# Shaping a nanobody against a ComEA family protein

The target is a ComEA family DNA-binding protein from Mycobacteriales, possibly a single domain of it: MRPRSVGCCRRTERRPTAGALGEAAAPGRVSLNSATEADLDALPGVGPVTAAAIVAWREENGPFASVEQLAEVTGIGPARLQKLTDLVVP

The starting binder is a 121-residue nanobody: QVQLVETGGGSVQAGDSLTLSCAASERISNFYFMGWYRQVPGKEREPVAALVIGRDTTNYADSVEGRFTISRDNAKNTMYLRMSSLKPEDTAVYYCAALRRRRGRRSPFYWGQGTQVTVSS

Predicted starting complex, target first:
């Protein structure tokens, strides 16, 4: 719990352990296979409906094997896919 | 193959209500996701509303939240979009789309042919 809600976030030390990747994509990229709907909704051109469609697709069809498979998800056309290619990973 | 047929489009005045129907060729329970999309000529198709059947949740685009309601009638194999407080900006061709629950091979999204909605000021 942070001391004094106003503000100061006291950090206990950080421990970036070796391999503390978890499901981390490359820095600055979102993992299609582990992202929540909220994480996906934050991407440019992806709103709540498209985020739900992405999650639904992977729940029915299994993990994305590549970013190009986003083209199979409704609401993601070629232009939007190009914008997302640099922002997401499987 | 899955078939989706939209009906209920037409011309109305701003402030009016209109309800669209999407009749599916299969039971609604055979789908995991169903949604409504719309397209204005010269623009990309944009999402409007979704019903995630597998989780029994709904989602709406910000531009229609509070005005549009997605629903279904399982006995009629039909999804609906009730649109109220319509604005000229809602003028578009409206499509329904669905993700069928998987039966072996990967399930694609299926689309209807669209129905025109025109809202005049």
């Amino acid at each position: 719990m942070r001391p004094r809600s106003v503000g100061c976030c006291r950090r206990t030390e950080r421990r970036p352990t070796a391999g503390a990747l978890g499901e981390a994509a490359a820095p600055g990229r979102v993992s299609l296979n582990s992202a929540t709907e909220a994480d996906l909704d934050a991407l440019p051109g992806v709103g709540p409906v498209t985020a739900a469609a992405i999650v639904a697709w992977r729940e029915e069809n299994g993990p994305f094997a590549s970013v190009e498979q986003l083209a199979e998800v409704t609401g993601i056309g070629p232009a939007r896919l190009q914008k997302l290619t640099d922002l997401v990973v499987p | 193959q899955v078939q989706l047929v939209e009906t209920g489009g037409g011309s109305v005045q701003a402030g009016d209500s209109l309800t669209l129907s999407c009749a599916a060729s299969e039971r609604i329970s055979n789908f995991y996701f169903m949604g409504w999309y719309r397209q204005v000529p010269g623009k990309e198709r944009e999402p409007v509303a979704a019903l995630v059947i597998g989780r029994d949740t709904t989602n709406y685009a910000d531009s229609v939240e509070g005005r549009f309601t997605i629903s279904r009638d399982n006995a009629k194999n039909t999804m609906y979009l009730r649109m109220s407080s319509l604005k000229p900006e809602d003028t578009a061709v409206y499509y329904c789309a669905a993700l069928r629950r998987r039966r072996g091979r990967r399930s694609p999204f299926y689309w209807g042919q669209g129905t025109q909605v025109t809202v005049s000021s």

The site spans a helical stretch of the target from P48 to N61, nearby helical residues such as E37, E72 and R80, and a loop carrying V73, T74 and G75. Numbering runs sequentially along each chain rather than following an antibody scheme.

Every structure here is predicted, and each mutation's effect is inferred from those predictions rather than measured. Each round mutates one binder residue in the working design, the best so far, which is initially the starting nanobody.

## Round 1: F33Y

Problem: Binder F33, in CDR1, lies against target A52, A53 and A56. What does adding a hydroxyl do?

Solution: Computed binding is essentially unchanged. Y33 covers the same alanines, though binder A50 loses touch with target V49. The ring probably does the work in both cases. F33 stays.

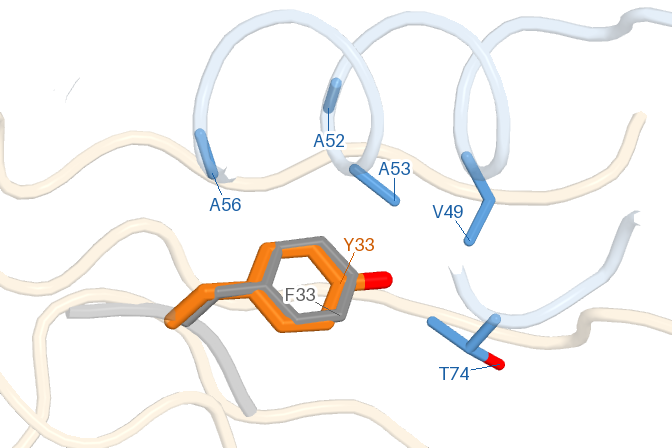
F33Y by target A52, A53 and A56, with the old side chain gray, the new one orange and target residues blue. In every panel, a dashed line is a polar contact in that particular model; the text counts only contacts that most of the models share.

## Round 2: N59L

Problem: Binder N59, in CDR2, touches target P48 and V49. How does leucine fare beside these nonpolar residues?

Solution: The modelled interaction is about as strong as before. L59 touches only P48, and binder R55 and R101 lose salt bridges to target E59 and E60. Extra hydrophobicity seems to buy nothing, and N59 remains.

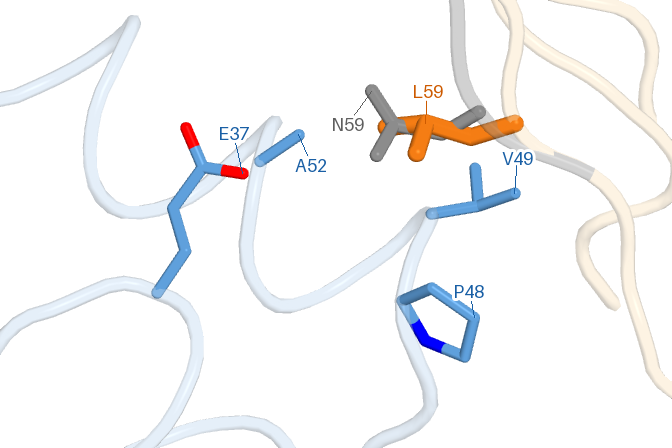
N59L near target E37, P48, V49 and A52.

## Round 3: R106K

Problem: Binder R106, in CDR3, rests against target W57 and N61 and forms a salt bridge with E72. Can lysine stand in?

Solution: Predicted binding holds level. K106 keeps N61 and the salt bridge but leaves W57, suggesting that this contact is dispensable. The working design keeps R106.

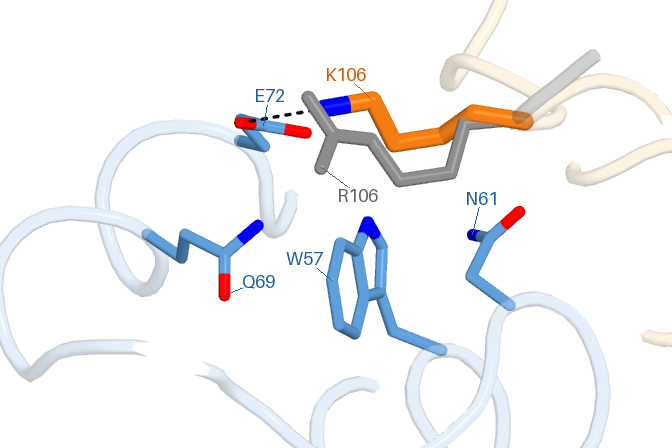
R106K among target W57, N61, Q69 and E72.

## Round 4: Y32W

Problem: Binder Y32, in CDR1, contacts target A56, E59 and E60 and hydrogen-bonds to E59. What follows from a larger ring system?

Solution: Computed binding goes down sharply, so Y32 stays. W32 makes the same contacts, but binder R101 loses its salt bridge to target E60. That loss also accompanies the neutral round 2, so the contacts leave the drop unexplained.

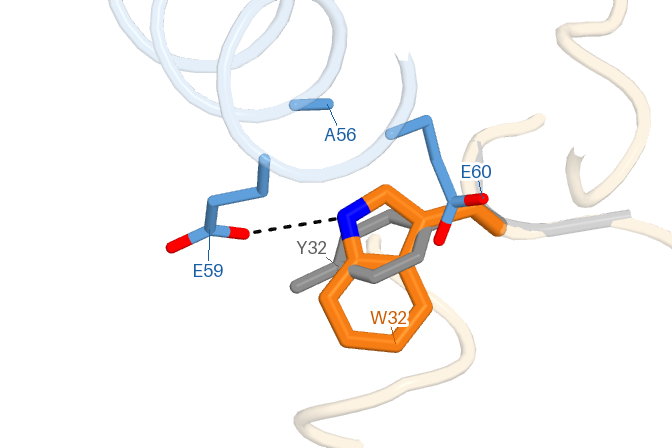
Y32W against target A56, E59 and E60.

## Round 5: Y32F

Problem: Phenylalanine lacks the hydroxyl with which binder Y32 bonds to target E59. What is the effect of removing it?

Solution: The mutation is predicted to improve binding, and it enters the working design. F32 contacts target A56, W57 and E60, while binder V52 and N59 gain contacts with target A56 and A52. The slimmer ring may let the interface settle differently, and the hydrogen bond appears unnecessary.

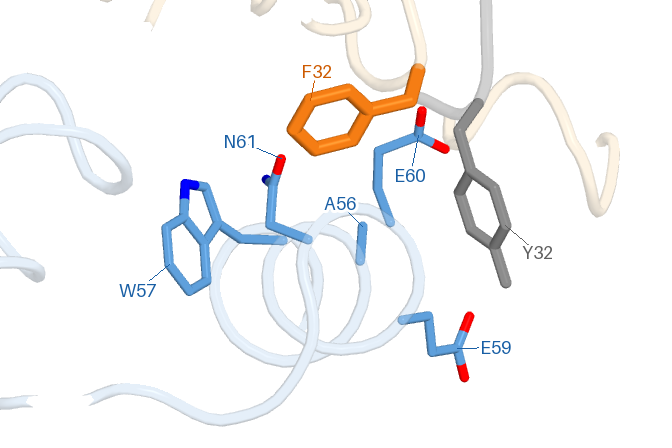
Y32F beside target A56, W57, E59, E60 and N61.

## Round 6: F33N

Problem: Binder F33 now contacts target A53. What happens with a small, polar asparagine in its place?

Solution: The change is predicted to destabilize the complex severely, and F33 is retained. The variant cannot be placed reliably on the target, so its contacts are unknown. Since tyrosine is tolerated, this alanine-rich surface probably needs a broad ring to cover it.

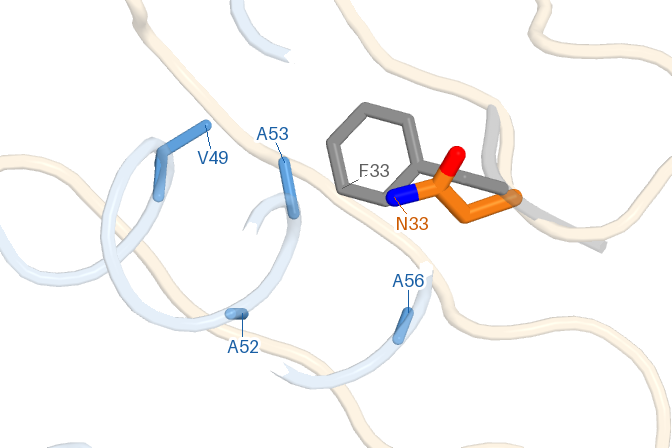
F33N near target V49, A52, A53 and A56, with the variant laid onto the earlier design's pose.

## Round 7: N59L

Problem: With F32 in place, binder N59 touches target V49 and A52. How does leucine do in this setting?

Solution: The modelled interaction gets weaker, so N59 stays. L59 only grazes target P48, V49 and A52, and despite some new contacts elsewhere, binder R55 again loses its salt bridge to target E59. In both settings, leucine appears to fit this patch less snugly than asparagine.

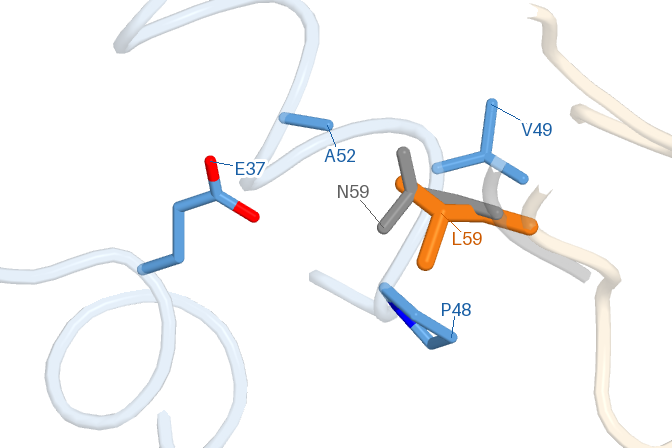
N59L alongside target E37, P48, V49 and A52.

## Round 8: R106Y

Problem: In the working design, binder R106 only brushes target E72. What does tyrosine bring?

Solution: The variant is predicted to bind far more weakly and is set aside. Y106 contacts target W57, N61 and E72 and hydrogen-bonds to E72, yet the contacts that binder F32, V52 and N59 gained in round 5 vanish. The ring may disturb that particular arrangement.

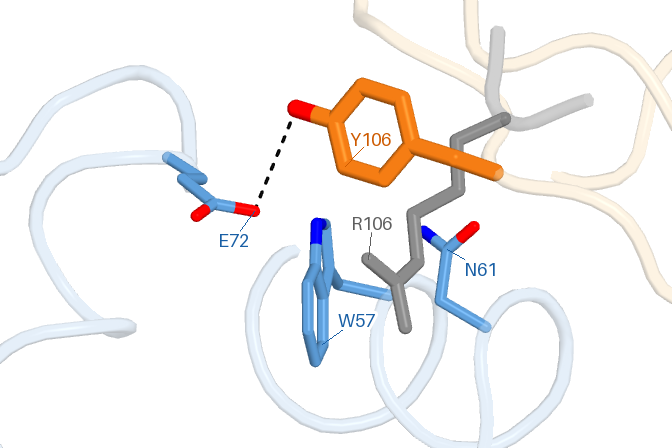
R106Y by target W57, N61 and E72, with the old binder laid onto the new pose.

## Round 9: R55V

Problem: Binder R55, in CDR2, forms a salt bridge with target E59. How does a short, nonpolar valine compare?

Solution: Computed binding goes down a long way, and R55 is kept. V55 makes no lasting contact with the target, and the contacts gained in round 5 disappear again. Valine probably lacks both the reach and the charge that this acidic surface calls for.

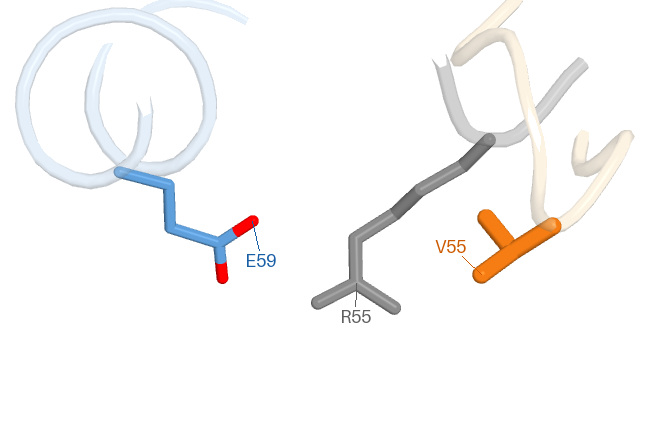
R55V near target E59.

## Round 10: R106F

Problem: Binder R106 makes only glancing contact with target E72. What about a ring with no hydroxyl?

Solution: This mutation is predicted to impair binding, though less than tyrosine does, and it is dropped. F106 lies against E72 but offers the carboxylate neither a charge nor a hydrogen bond, a likely mismatch.

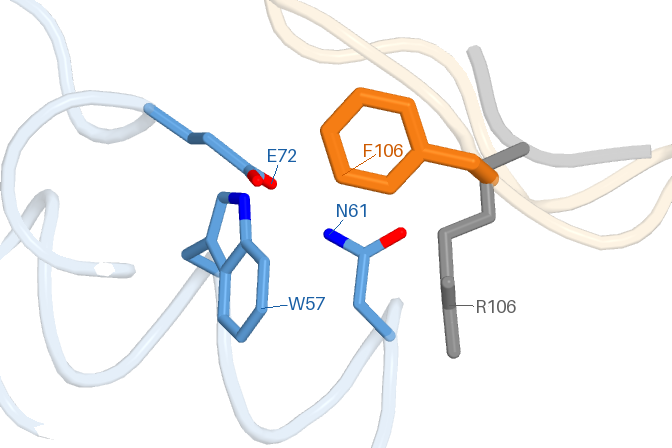
R106F by target W57, N61 and E72, with the old binder laid onto the new pose.

## Round 11: R106S

Problem: Binder R106 still sits at the edge of target E72. What does shrinking it to serine do?

Solution: Computed binding hardly moves, and R106 stays. S106 hydrogen-bonds to E72, suggesting that a small polar group serves as well as a positive charge here.

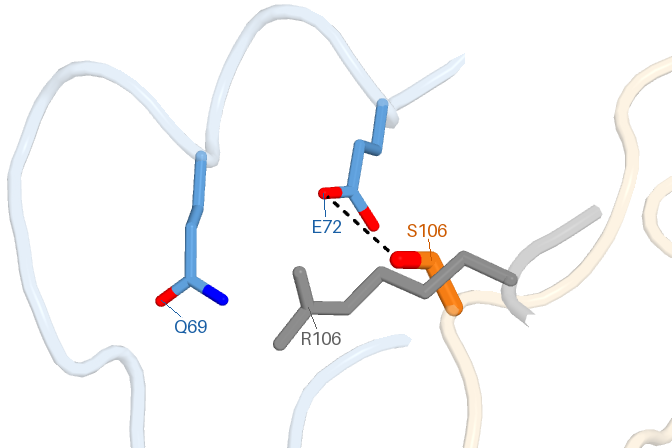
R106S near target Q69 and E72.

## Round 12: F32K

Problem: Binder F32 lies against target A56, W57 and E60. What comes of trading its ring for a flexible, charged chain?

Solution: Computed binding goes up, and K32 joins the working design. It contacts target A56 and E59 and forms a salt bridge with E59, while binder R102 regains a backbone hydrogen bond to target E60. Lysine plausibly suits both features of this spot, with hydrocarbon for the alanine and a positive tip for the glutamate.

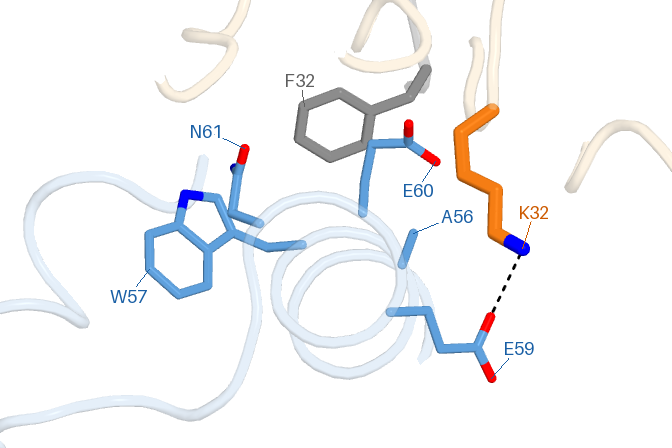
F32K beside target A56, W57, E59, E60 and N61.

## Round 13: T57S

Problem: Binder T57, in CDR2, has no persistent contact with the target. Does removing its methyl group matter?

Solution: The modelled interaction stays about the same. S57 also remains clear of the target, which probably explains the indifference. T57 is kept.

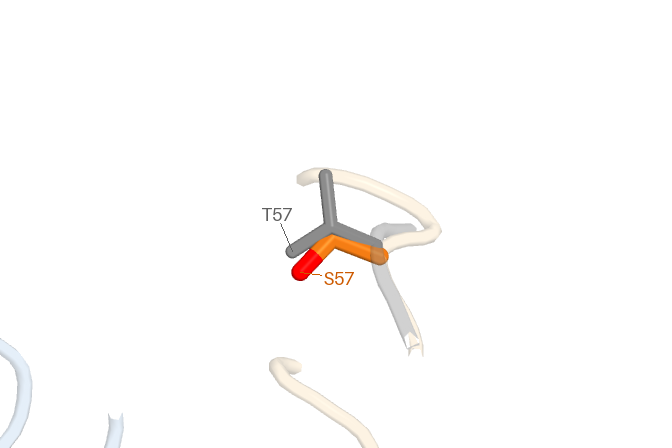
T57S, with no target residue close enough to be drawn.

## Round 14: R106Y

Problem: With K32 present, binder R106 again touches target W57 and N61 and pairs with E72. How does tyrosine fare now?

Solution: Predicted binding is roughly unchanged, and R106 remains. Y106 keeps both contacts and replaces the salt bridge with a hydrogen bond to E72. The contrast with round 8 suggests that tyrosine's cost there depends on the arrangement around binder F32.

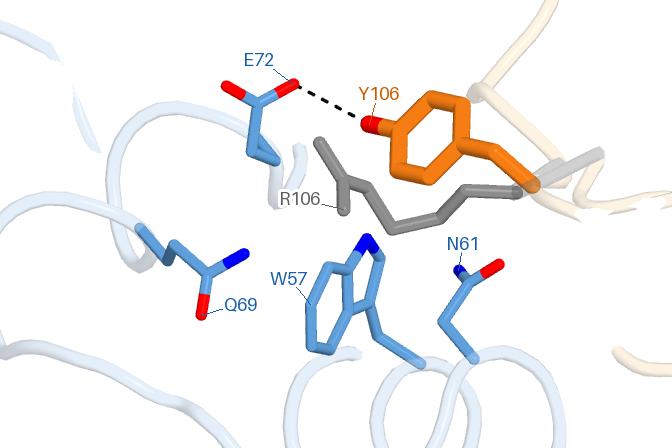
R106Y among target W57, N61, Q69 and E72.

## Round 15: F109S

Problem: Binder F109, in CDR3, nestles against target W57, V73 and T74. What happens when serine replaces it?

Solution: The variant is predicted to bind more tightly and becomes the working design. S109 hydrogen-bonds to both the backbone and side chain of target T74. Binder F33 now reaches that threonine too, and binder W111 meets target G75. A small polar residue probably lets the binder approach this loop more closely while satisfying its polar groups.

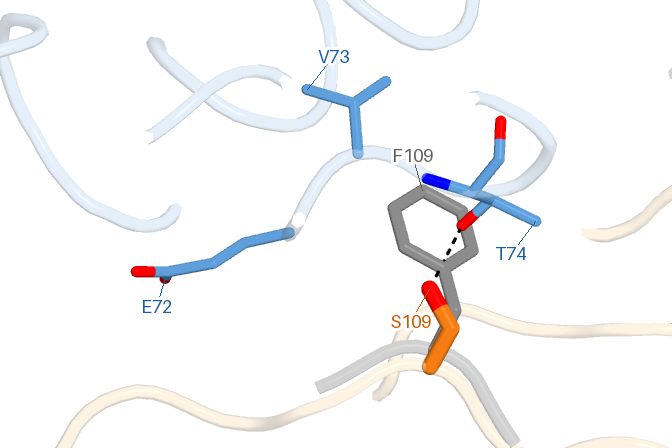
F109S by target E72, V73 and T74, with the old binder laid onto the new pose.

## Round 16: R101Y

Problem: Binder R101, in CDR3, lies along target E60 and forms a salt bridge with it. What does tyrosine do here?

Solution: The modelled interaction gets much weaker, so R101 stays. Y101 still touches E60, but the salt bridge is gone, and binder K32 also loses contact with that glutamate. Replacing a flexible positive chain with a neutral ring beside this acid is the likely cost.

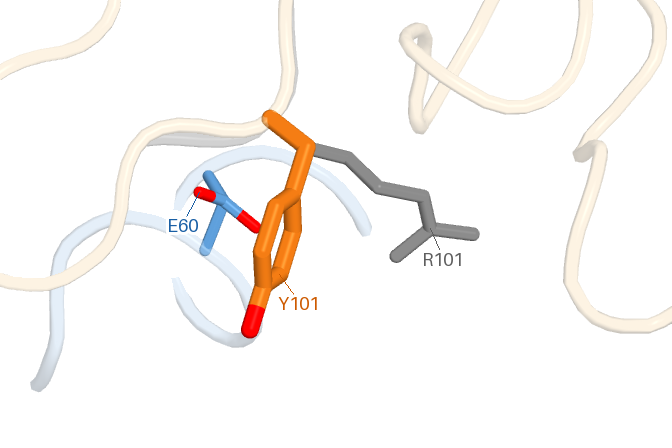
R101Y against target E60.

## Round 17: R102K

Problem: Binder R102, in CDR3, touches target E60 and hydrogen-bonds to it through the backbone. What changes with lysine?

Solution: Computed binding is about the same, and R102 is retained. K102 preserves both interactions, although binder R106 slips away from target W57 and N61. A backbone bond probably depends little on which of these side chains is present.

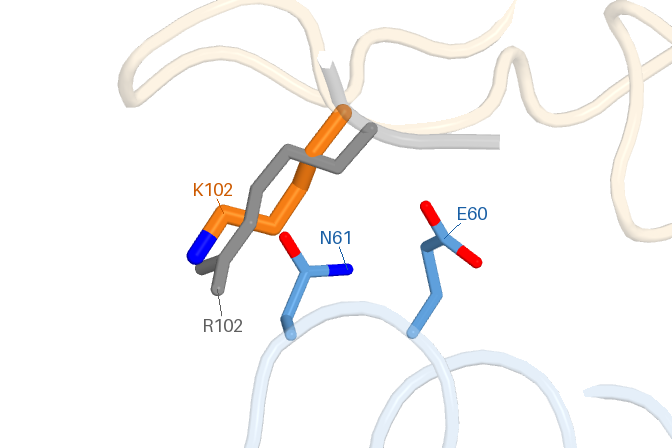
R102K near target E60 and N61.

## The resulting design

The best design overall is Y32K/F109S, with position 32 reaching lysine by way of phenylalanine. It has a confidently modelled interface and is predicted to bind far more tightly than the starting nanobody.

Its sequence is: QVQLVETGGGSVQAGDSLTLSCAASERISNFKFMGWYRQVPGKEREPVAALVIGRDTTNYADSVEGRFTISRDNAKNTMYLRMSSLKPEDTAVYYCAALRRRRGRRSPSYWGQGTQVTVSS

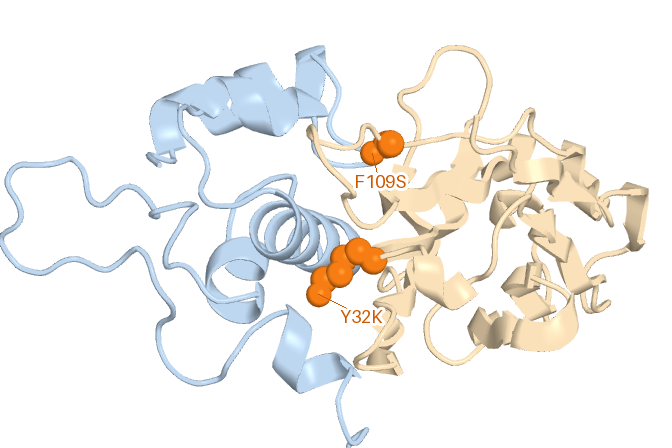
The whole final complex, with the target pale blue, the binder pale orange and the side chains that differ from the start as orange spheres.

## What this target wants

The predictions favor positive side chains facing the target's acidic residues: binder K32 at E59, R55 at E37 and E59, and R101 at E60. They also favor an aromatic ring at binder position 33, covering target A52, A53 and A56, and a small hydrogen-bonding residue at 109, against target T74. Binder framework residues complete the modelled interface, with Y37 and W111 on the target's T74 and G75 loop, P47 at target V49 and E44 paired with target R80, though none is tested by mutation.

Binder positions 57 and 102 tolerate conservative swaps, and 106 accepts lysine or serine, while a ring there ranges from neutral to very costly. The predictions argue against tryptophan at binder position 32, asparagine at 33, valine at 55, leucine at 59 and tyrosine at 101. Because a mutation's computed effect can shift with the rest of the sequence, each is best judged again whenever the working design changes.